The target is the antirestriction protein ArdA from *Variovorax*, possibly a single domain of it, with the sequence: MPAVRLEGYIELAGYFVALCAAQGRHGWCSWAQFMPDLEFGDGCTKIPVFRHRVPGLFATKEDSLDAAFEYAYRVVEDDAIEG

The starting design is a 66-residue minibinder with the sequence: SITADFLRRVRATPGITQDEAQKIFLDALRSNPASAAERREAGRVFFQVYVAIEQGPPALEKLLNQ

Co-folded model of the target and the binder:
């Protein structure tokens, strides 16, 4: 049975993070999506979600998700979520 | 609850888009008084639905049947 994780939902420095993977013709790719873990009050009219393609192609889903996890930490550390 | 209201309305909306899910979530927030902790948890659920919609119907169905 594959060691499937539930999309790799984590909380990281004030963000909800989703790690996702898909199999393409040339291997597995992955991406990370970030949403601020804000208090959703009366003034909230839009909830931003930022999506980043993780560099690389991987032989397995697990490798692609591991790369996504490492990537998400780096992007948050570098304050590069929006850009 | 925010989460229950949100999920009920998502389940009632075949072919739901990310924009529709966001509108439903914001409406559920406004309609259901809650603590900051409850709103944050509902936000986490919304985020999972938002992501699953992008992945497609099998992913959304799997999430909603947890």
């Amino acid at each position: 049975m594959p060691a499937v994780r539930l999309e790799g939902y984590i909380e990281l420095a004030g963000y909800f993070v989703a790690l996702c993977a898909a199999q393409g013709r040339h291997g597995w790719c992955s991406w990370a999506q970030f949403m601020p873990d804000l208090e959703f009050g009366d003034g909230c009219t839009k909830i931003p979600v930022f999506r980043h393609r993780v560099p690389g192609l991987f032989a397995t889903k697990e490798d692609s998700l591991d790369a996504a996890f490492e990537y998400a930490y780096r992007v948050v550390e570098d304050d590069a979520i929006e850009g | 609850s925010i989460t229950a209201d949100f999920l009920r309305r998502v389940r009632a909306t075949p072919g739901i888009t990310q924009d529709e899910a966001q509108k439903i979530f914001l409406d559920a927030l406004r309609s259901n008084p809650a603590s900051a902790a409850e709103r944050r948890e509902a936000g986490r659920v919304f985020f999972q639905v938002y992501v699953a919609i992008e992945q497609g119907p099998p992913a959304l169905e799997k999430l909603l049947n947890q």

Every structure described here is a computed model, and every gain or loss in binding is likewise a computational prediction, not a measurement.

The first design carries the mutation R40A, in helix 3 of the binder, and it is much less likely to bind than the starting design, by the model. R40 forms salt bridges with the target's E11 and D37 and also lies against the target's F16 and D37. A40 keeps only a faint contact with F16, and the neighbouring A36 of the binder loses its contact with the target's E39. The likely reason is charge: alanine cannot answer two acidic residues. The starting design remains the best design so far.

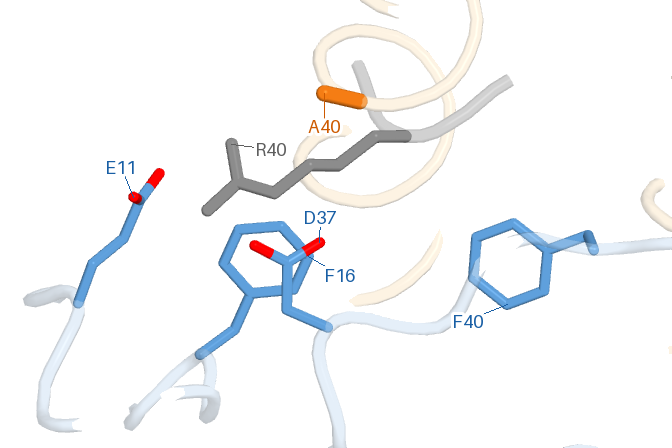
R40A in close-up, with the old side chain in gray, the new one in orange, and the target's E11, F16, D37 and F40 in blue. Only one of the repeated predictions is pictured each time, with dashes for its possible hydrogen bonds; the description keeps to bonds found in a majority of the models.

The next design tests Q55K, further along helix 3, and predicted affinity again decreases sharply. In the starting design Q55 makes only marginal contact with the target's C20. With K55 the model no longer places the binder reliably, so there are no new contacts to compare. So slight a contact does not explain so large a loss, and the cause stays open. The starting design is kept.

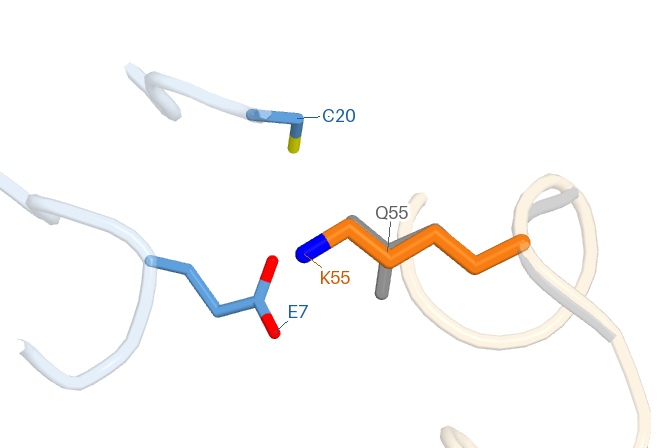
Q55K near the target's E7 and C20, with the variant laid onto the earlier design's pose.

The third design combines L26T in helix 2 with Q48L in helix 3, and it outperforms the starting design in silico. L26 touches the target's C44, T45 and I47; T26 keeps the first two and gives up I47. At position 48 both glutamine and leucine sit against the target's Y9, while the binder's unchanged L29 gains a contact with C44. A nonpolar leucine probably suits the ring of Y9 better than a polar amide does, but the two mutations arrive together and the gain cannot be divided between them. L26T/Q48L becomes the best design so far.

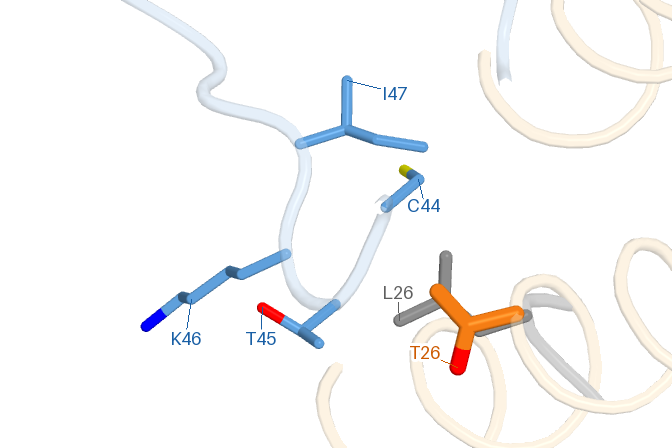
L26T in close-up, with the target's C44, T45, K46 and I47.

G43N/R44K/F47Q places three mutations on helix 3, and the resulting design is expected to hurt binding badly. Beforehand, G43 has faint contacts with the target's F16, M35 and F40, R44 rests against Y9 and F16, and F47 is buried among Y9, F16, V17, A18, Q33, M35 and V49. The variant has no dependable placement on the target. Putting a polar glutamine where F47 meets so many nonpolar residues is a plausible cause, though the other two mutations may share the blame. The best design so far is unchanged.

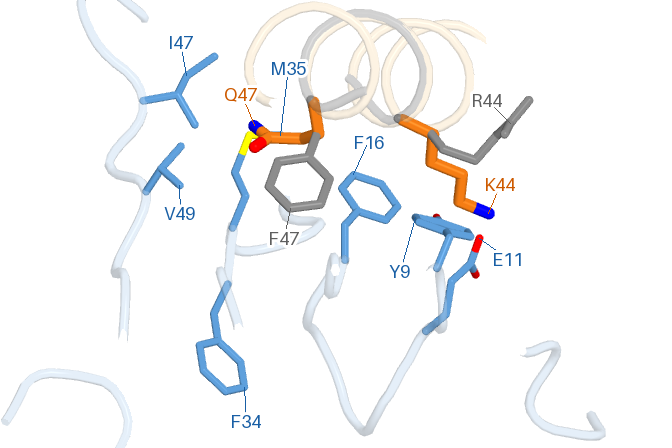
F47Q and R44K with the target's Y9, E11, F16, F34, M35, I47 and V49, the variant laid onto the earlier design's pose.

L29W, a single mutation in helix 2, underperforms the best design so far, a plain loss rather than a drastic one. L29 lies against the target's F40 and C44. W29 holds on to F40, adds E39 and hydrogen-bonds to the backbone of F40, while the binder's R30 gains a hydrogen bond to the backbone of D42. In exchange, F25 loses F40, T26 loses C44, and R39 loses its own hydrogen bond to the backbone of F40. The larger side chain seems to win contacts for itself at its neighbours' expense. The L26T/Q48L design stays the best so far.

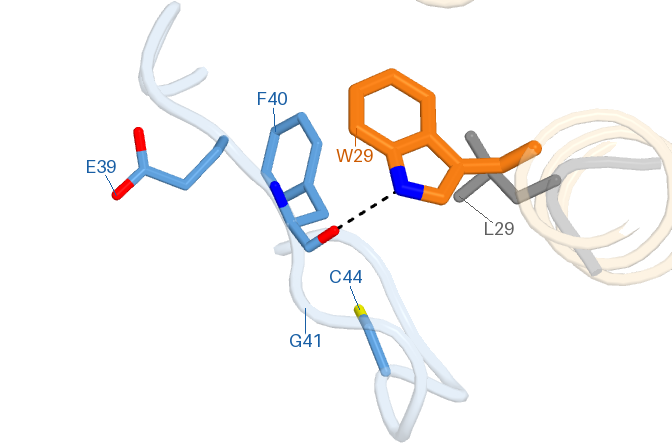
L29W in close-up, with the target's E39, F40, G41 and C44.

Q22W/F25I/L29I changes three positions of helix 2, and predicted affinity increases over the best design so far. Q22 touches the target's K46 and hydrogen-bonds to the backbone of I47; W22 drops that bond but spreads across F40, C44, K46, I47 and P48. The other two mutations give contacts away: F25 had met F40 and I47, and L29 had met F40 and C44, yet neither isoleucine keeps a lasting contact. T26 and R39 also lose contacts, while Y50 gains I47. The broad aromatic surface of W22 probably outweighs these losses, although this design alone cannot prove it. All three mutations are carried forward in the new best design so far.

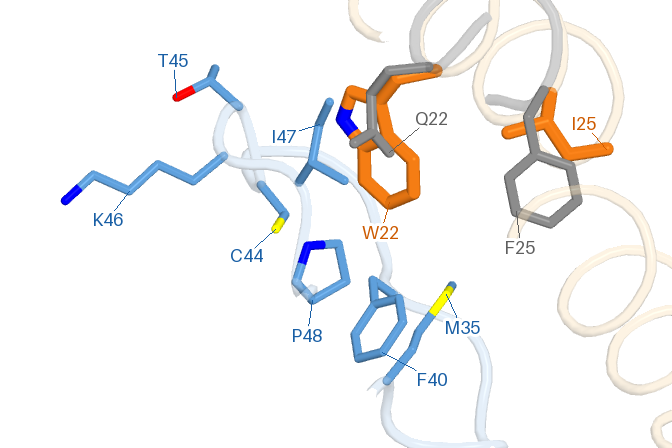
Q22W and F25I beside the target's M35, F40, C44, T45, K46, I47 and P48, with the old binder laid onto the new pose.

R39Q/L48D/E54L alters three positions along helix 3, and this design is far less likely to bind, by the model. In the best design so far, R39 lies against the target's E39, L48 against Y9, and E54 hydrogen-bonds to Q33 and forms a salt bridge with R51. The variant cannot be placed with any assurance. It removes the binder's charge at two points where the target carries the opposite one, which probably contributes, but the three mutations cannot be told apart here. The best design so far stands.

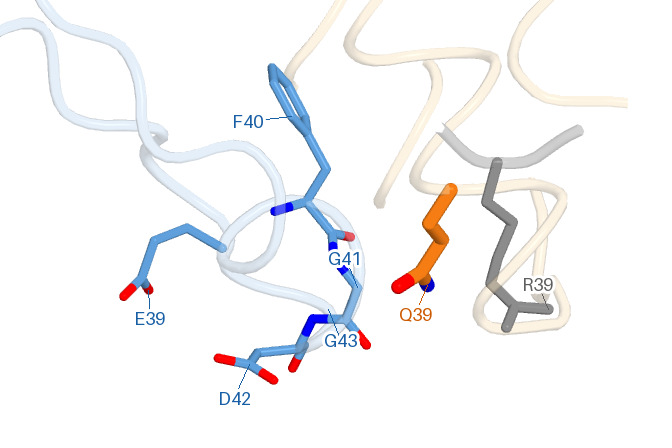
R39Q in close-up, with the target's E39, F40, G41, D42 and G43.

F47S/V51Q/L63I touches helix 3 twice and helix 4 once, and its predicted affinity falls far below that of the best design so far. F47 fills the space between the target's Y9, F16, V17, A18, Q33, M35 and V49, and V51 rests on A18; L63 has no lasting contact with the target. Once more the model gives no trustworthy arrangement of the two chains. Serine is small and polar, a poor replacement for a phenylalanine in nonpolar surroundings, though V51Q may also do harm. Nothing is carried forward.

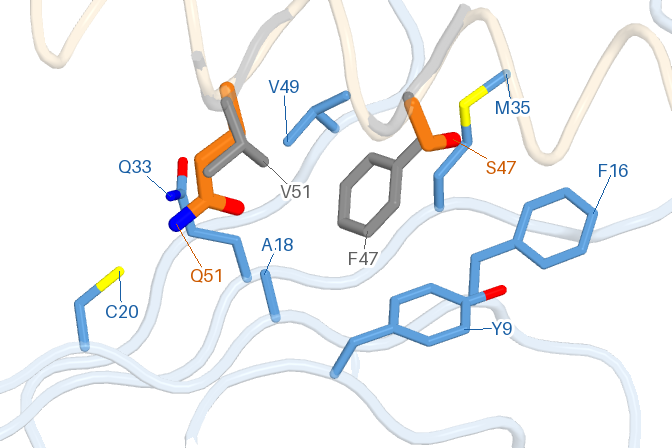
F47S and V51Q with the target's Y9, F16, A18, C20, Q33, M35 and V49, the variant laid onto the earlier design's pose.

L48D now appears on its own, and it too is expected to hurt binding severely. L48 sits against the target's Y9; D48 has no lasting contact with the target, and the neighbouring F47 loses Y9 as well. The binder's I25 does gain F40, without rescuing the design. A charged aspartate is probably ill suited to the face of the binder that meets this aromatic ring. Because the mutation is alone, the loss belongs to it. The best design so far is still the one with W22, I25 and I29.

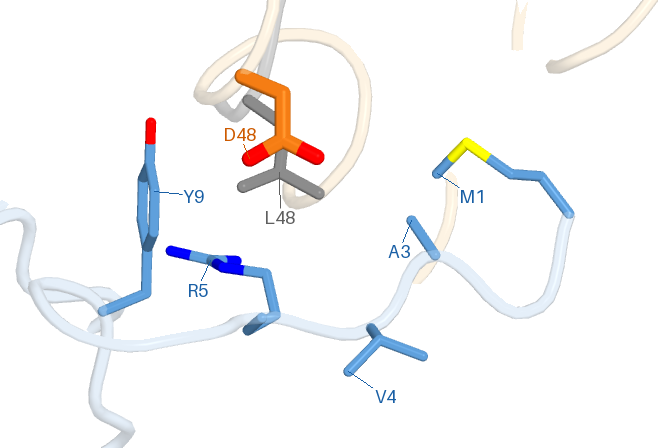
L48D in close-up, with the target's M1, A3, V4, R5 and Y9.

R40L/Q66Y pairs a helix 3 position with the last residue of the chain, and the design underperforms the best so far by a clear but not extreme margin. R40 has salt bridges with the target's E11 and D37 and lies against F16 and D37. L40 keeps the contacts with F16 and D37 but not the salt bridges, though the binder's R44 takes up one with E11 while letting go of Y9. Position 66 has no lasting contact before or after. Leucine restores bulk but not charge, which probably explains why it still falls short. The best design so far is retained.

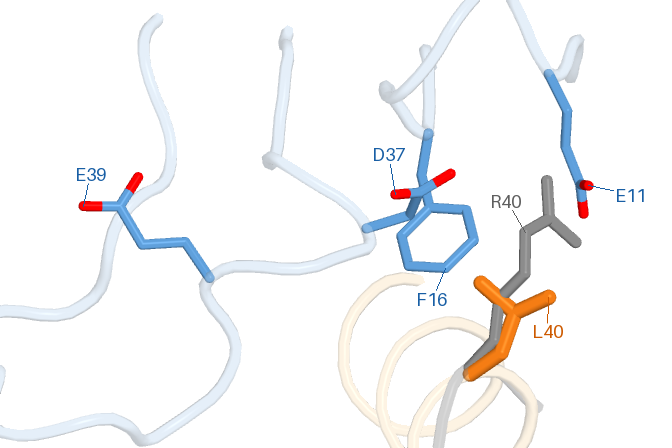
R40L in close-up, with the target's E11, F16, D37 and E39.

W22Q returns position 22 to its original glutamine and leaves everything else in place, and predicted affinity decreases. W22 covers the target's F40, C44, K46, I47 and P48. Q22 touches only K46 and I47, and regains its hydrogen bond to the backbone of I47. Elsewhere I25 gains I47, R30 gains a hydrogen bond to the backbone of C44, and Y50 loses I47. The extra hydrogen bonds evidently do not make up, in the model, for the lost aromatic surface. This isolates tryptophan as a favourable choice here, and it stays in the best design so far.

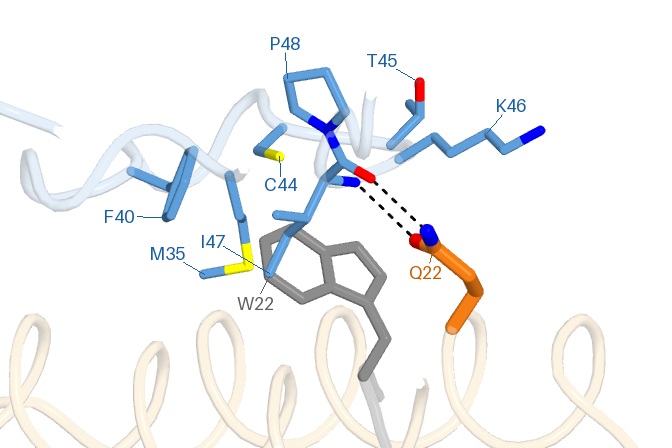
W22Q in close-up, with the target's M35, F40, C44, T45, K46, I47 and P48.

G43R, in helix 3, outperforms the best design so far in silico. G43 only grazes the target's F16 and M35. R43 forms salt bridges with D37 and E39, hydrogen-bonds to the backbone of L38, and lies against L38, E39 and F40. In addition, I25 gains F40 and F47 gains F34. A positive charge facing two acidic residues is the likely source of the improvement, and with a single mutation the credit is clear. G43R joins the best design so far.

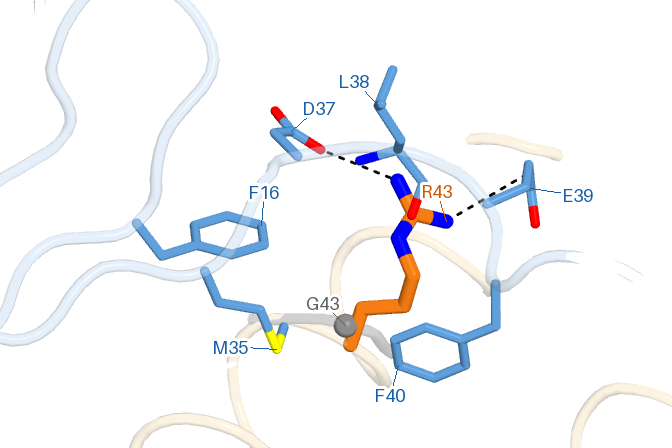
G43R in close-up, with the target's F16, M35, D37, L38, E39 and F40.

I29L/R43I/F47Y spans helices 2 and 3, and this design is much less likely to bind, by the model. L29 keeps just a trace of the contact I29 has with the target's F40. I43 still meets E39 and F40 but has neither the salt bridges with D37 and E39 nor the hydrogen bond to L38. Y47 keeps F16, M35 and V49, gains F40 and P36 with a hydrogen bond to the backbone of P36, and loses Y9, V17, A18, Q33 and F34. I25 and V51 each lose a contact too. Tyrosine is aromatic but more polar than phenylalanine, which may matter at position 47, and the charge lost at 43 probably adds to the damage. The best design so far does not change.

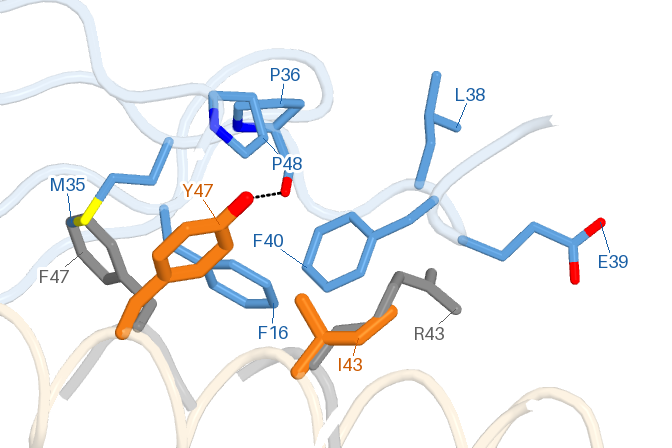
F47Y and R43I beside the target's F16, M35, P36, L38, E39, F40 and P48.

T26I/R44H/F46I is also predicted to bind far more weakly than the best design so far. Position 26 makes only a faint contact with the target's F40 either way. H44 keeps Y9 and F16 and even adds a hydrogen bond to Y9. F46 rests on M35 and I47, whereas I46 trades M35 for F40. W22 picks up T45 and K46, while I25 loses F40 and F47 loses F34. These exchanges look nearly even, so the contacts do not account for the size of the loss, and no one mutation can be singled out. The design with R43 remains the best so far.

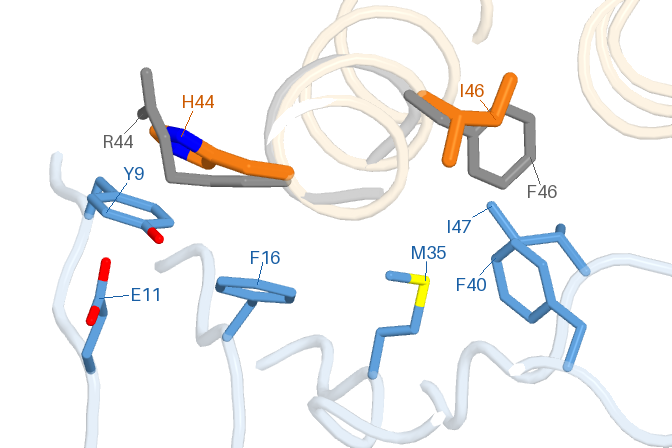
R44H and F46I in close-up, with the target's Y9, E11, F16, M35, F40 and I47.

F47I/E54L/Q55T groups three mutations toward the end of helix 3, and predicted affinity drops steeply. F47 lies among the target's Y9, F16, V17, A18, Q33, F34, M35 and V49. E54 hydrogen-bonds to Q33 and pairs with R51, and Q55, in this design, lies against R5 and L6 and hydrogen-bonds to the backbone of L6. The variant's position on the target cannot be trusted. Isoleucine is nonpolar but lacks an aromatic ring, and leucine at 54 cannot pair with R51; either could contribute. All three mutations are set aside.

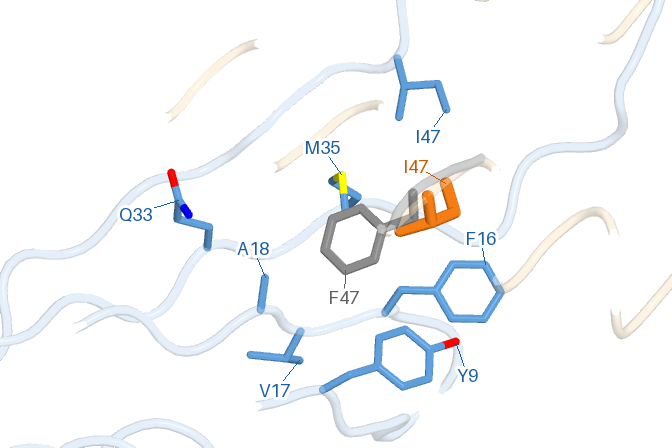
F47I in close-up, with the target's Y9, F16, V17, A18, Q33, M35 and I47.

W22Q/T26R/R43G undoes two earlier changes and adds a new arginine, and the design underperforms the best so far, plainly though not drastically. Q22 swaps the tryptophan's contacts with the target's F40, I47 and P48 for K46 and I47, plus a hydrogen bond to the backbone of I47. R26 meets T45, and G43 is back to grazing F16 and M35, without the salt bridges to D37 and E39. The result agrees with the separate tests of W22 and R43, while the share due to R26 is unknown. The best design so far keeps both W22 and R43.

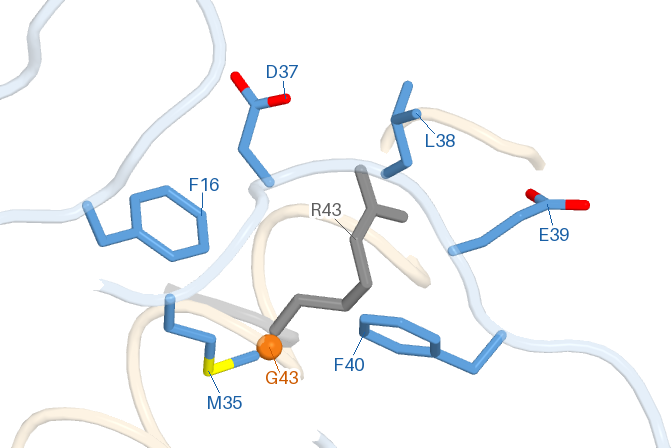
R43G in close-up, with the target's F16, M35, D37, L38, E39 and F40.

D19K/R43F/Q55K covers helix 2 and helix 3, and it is expected to hurt binding very strongly. D19 has only a faint contact with the target's I47. R43 holds D37 and E39 through salt bridges, and Q55 lies against R5 and L6 with a hydrogen bond to the backbone of L6. No credible placement of the variant emerges. Phenylalanine offers bulk but no charge for the two acidic residues, and Q55K has already proved costly alone in the predictions, so the loss has more than one candidate. The best design so far holds.

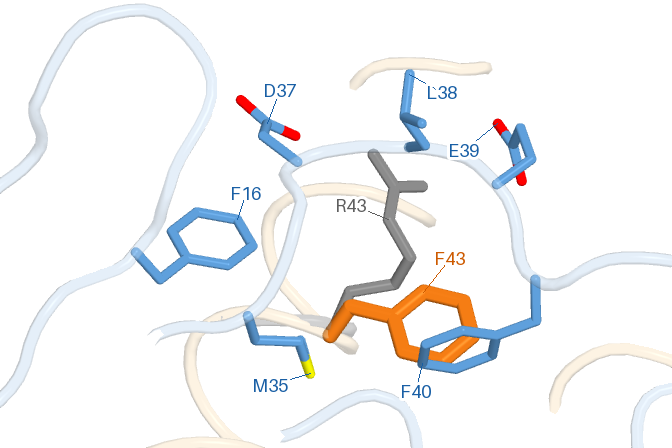
R43F with the target's F16, M35, D37, L38, E39 and F40, the variant laid onto the earlier design's pose.

F47P is a single mutation in the middle of the helix 3 interface, and by the model it is far less likely to bind than the best design so far. F47 touches the target's Y9, F16, V17, A18, Q33, F34, M35 and V49, and with P47 the model loses any reliable placement. Proline is smaller and has no aromatic ring, so it probably cannot fill the same space. Here no other mutation shares the blame. The best design so far is not replaced.

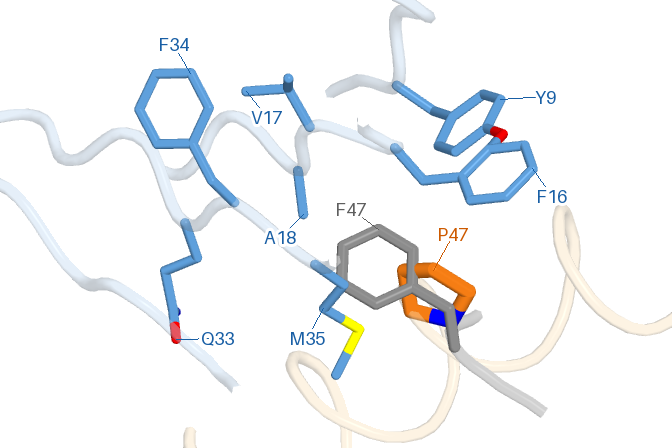
F47P in close-up, with the target's Y9, F16, V17, A18, Q33, F34 and M35.

The overall best is therefore the G43R design, which also carries Q22W, F25I, L26T, L29I and Q48L, and its predicted affinity is far higher than that of the starting design. Its sequence is: SITADFLRRVRATPGITQDEAWKIITDAIRSNPASAAERREARRVFFLVYVAIEQGPPALEKLLNQ

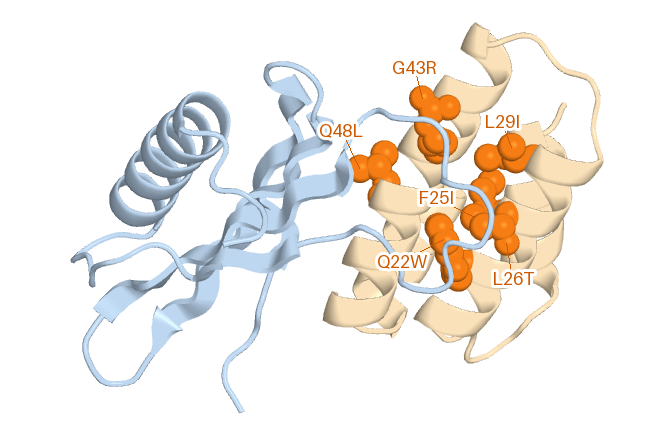
The whole final complex, with the target in pale blue, the binder in pale orange, and the side chains that differ from the starting design shown as orange spheres.

Taken together, the predictions favor a binder that sets a nonpolar, aromatic centre beside a cluster of positive charge, mostly on helix 3. Position 47 carries the centre and favors phenylalanine: proline fails there alone, and glutamine, serine, tyrosine and isoleucine all appear in designs that fare far worse, though always with other mutations. Next to it, position 48 favors leucine against the target's Y9, and aspartate is to be avoided.

The target's acidic residues E11, D37 and E39 call for arginine at binder positions 40 and 43. At 40, alanine alone is strongly unfavourable, and leucine, tested with a change at the chain's end, is also worse. At 43, arginine improves on glycine when tested alone, and the designs that replace it with isoleucine, glycine or phenylalanine all lose ground, in company with other mutations. R39 faces the target's E39 and is sensibly kept, but its one replacement was never tested alone.

On helix 2, position 22 favors tryptophan, whose broad surface covers the target's F40, I47 and P48; glutamine there is worse by itself. Position 29 does not welcome tryptophan, at least before W22 is in place. Positions 25 and 26 have no single-mutation test, so their best side chains remain uncertain.

Towards the end of helix 3, Q55 is best left alone, since lysine is strongly unfavourable even by itself. E54, which pairs with the target's R51, is also worth keeping, as both designs with leucine there do badly, though neither isolates it. The same caution applies to R44, F46 and V51. Above all, the predictions advise against placing polar or charged side chains where the binder meets the target's Y9, F16 and M35, and against giving up positive charge opposite its acidic residues.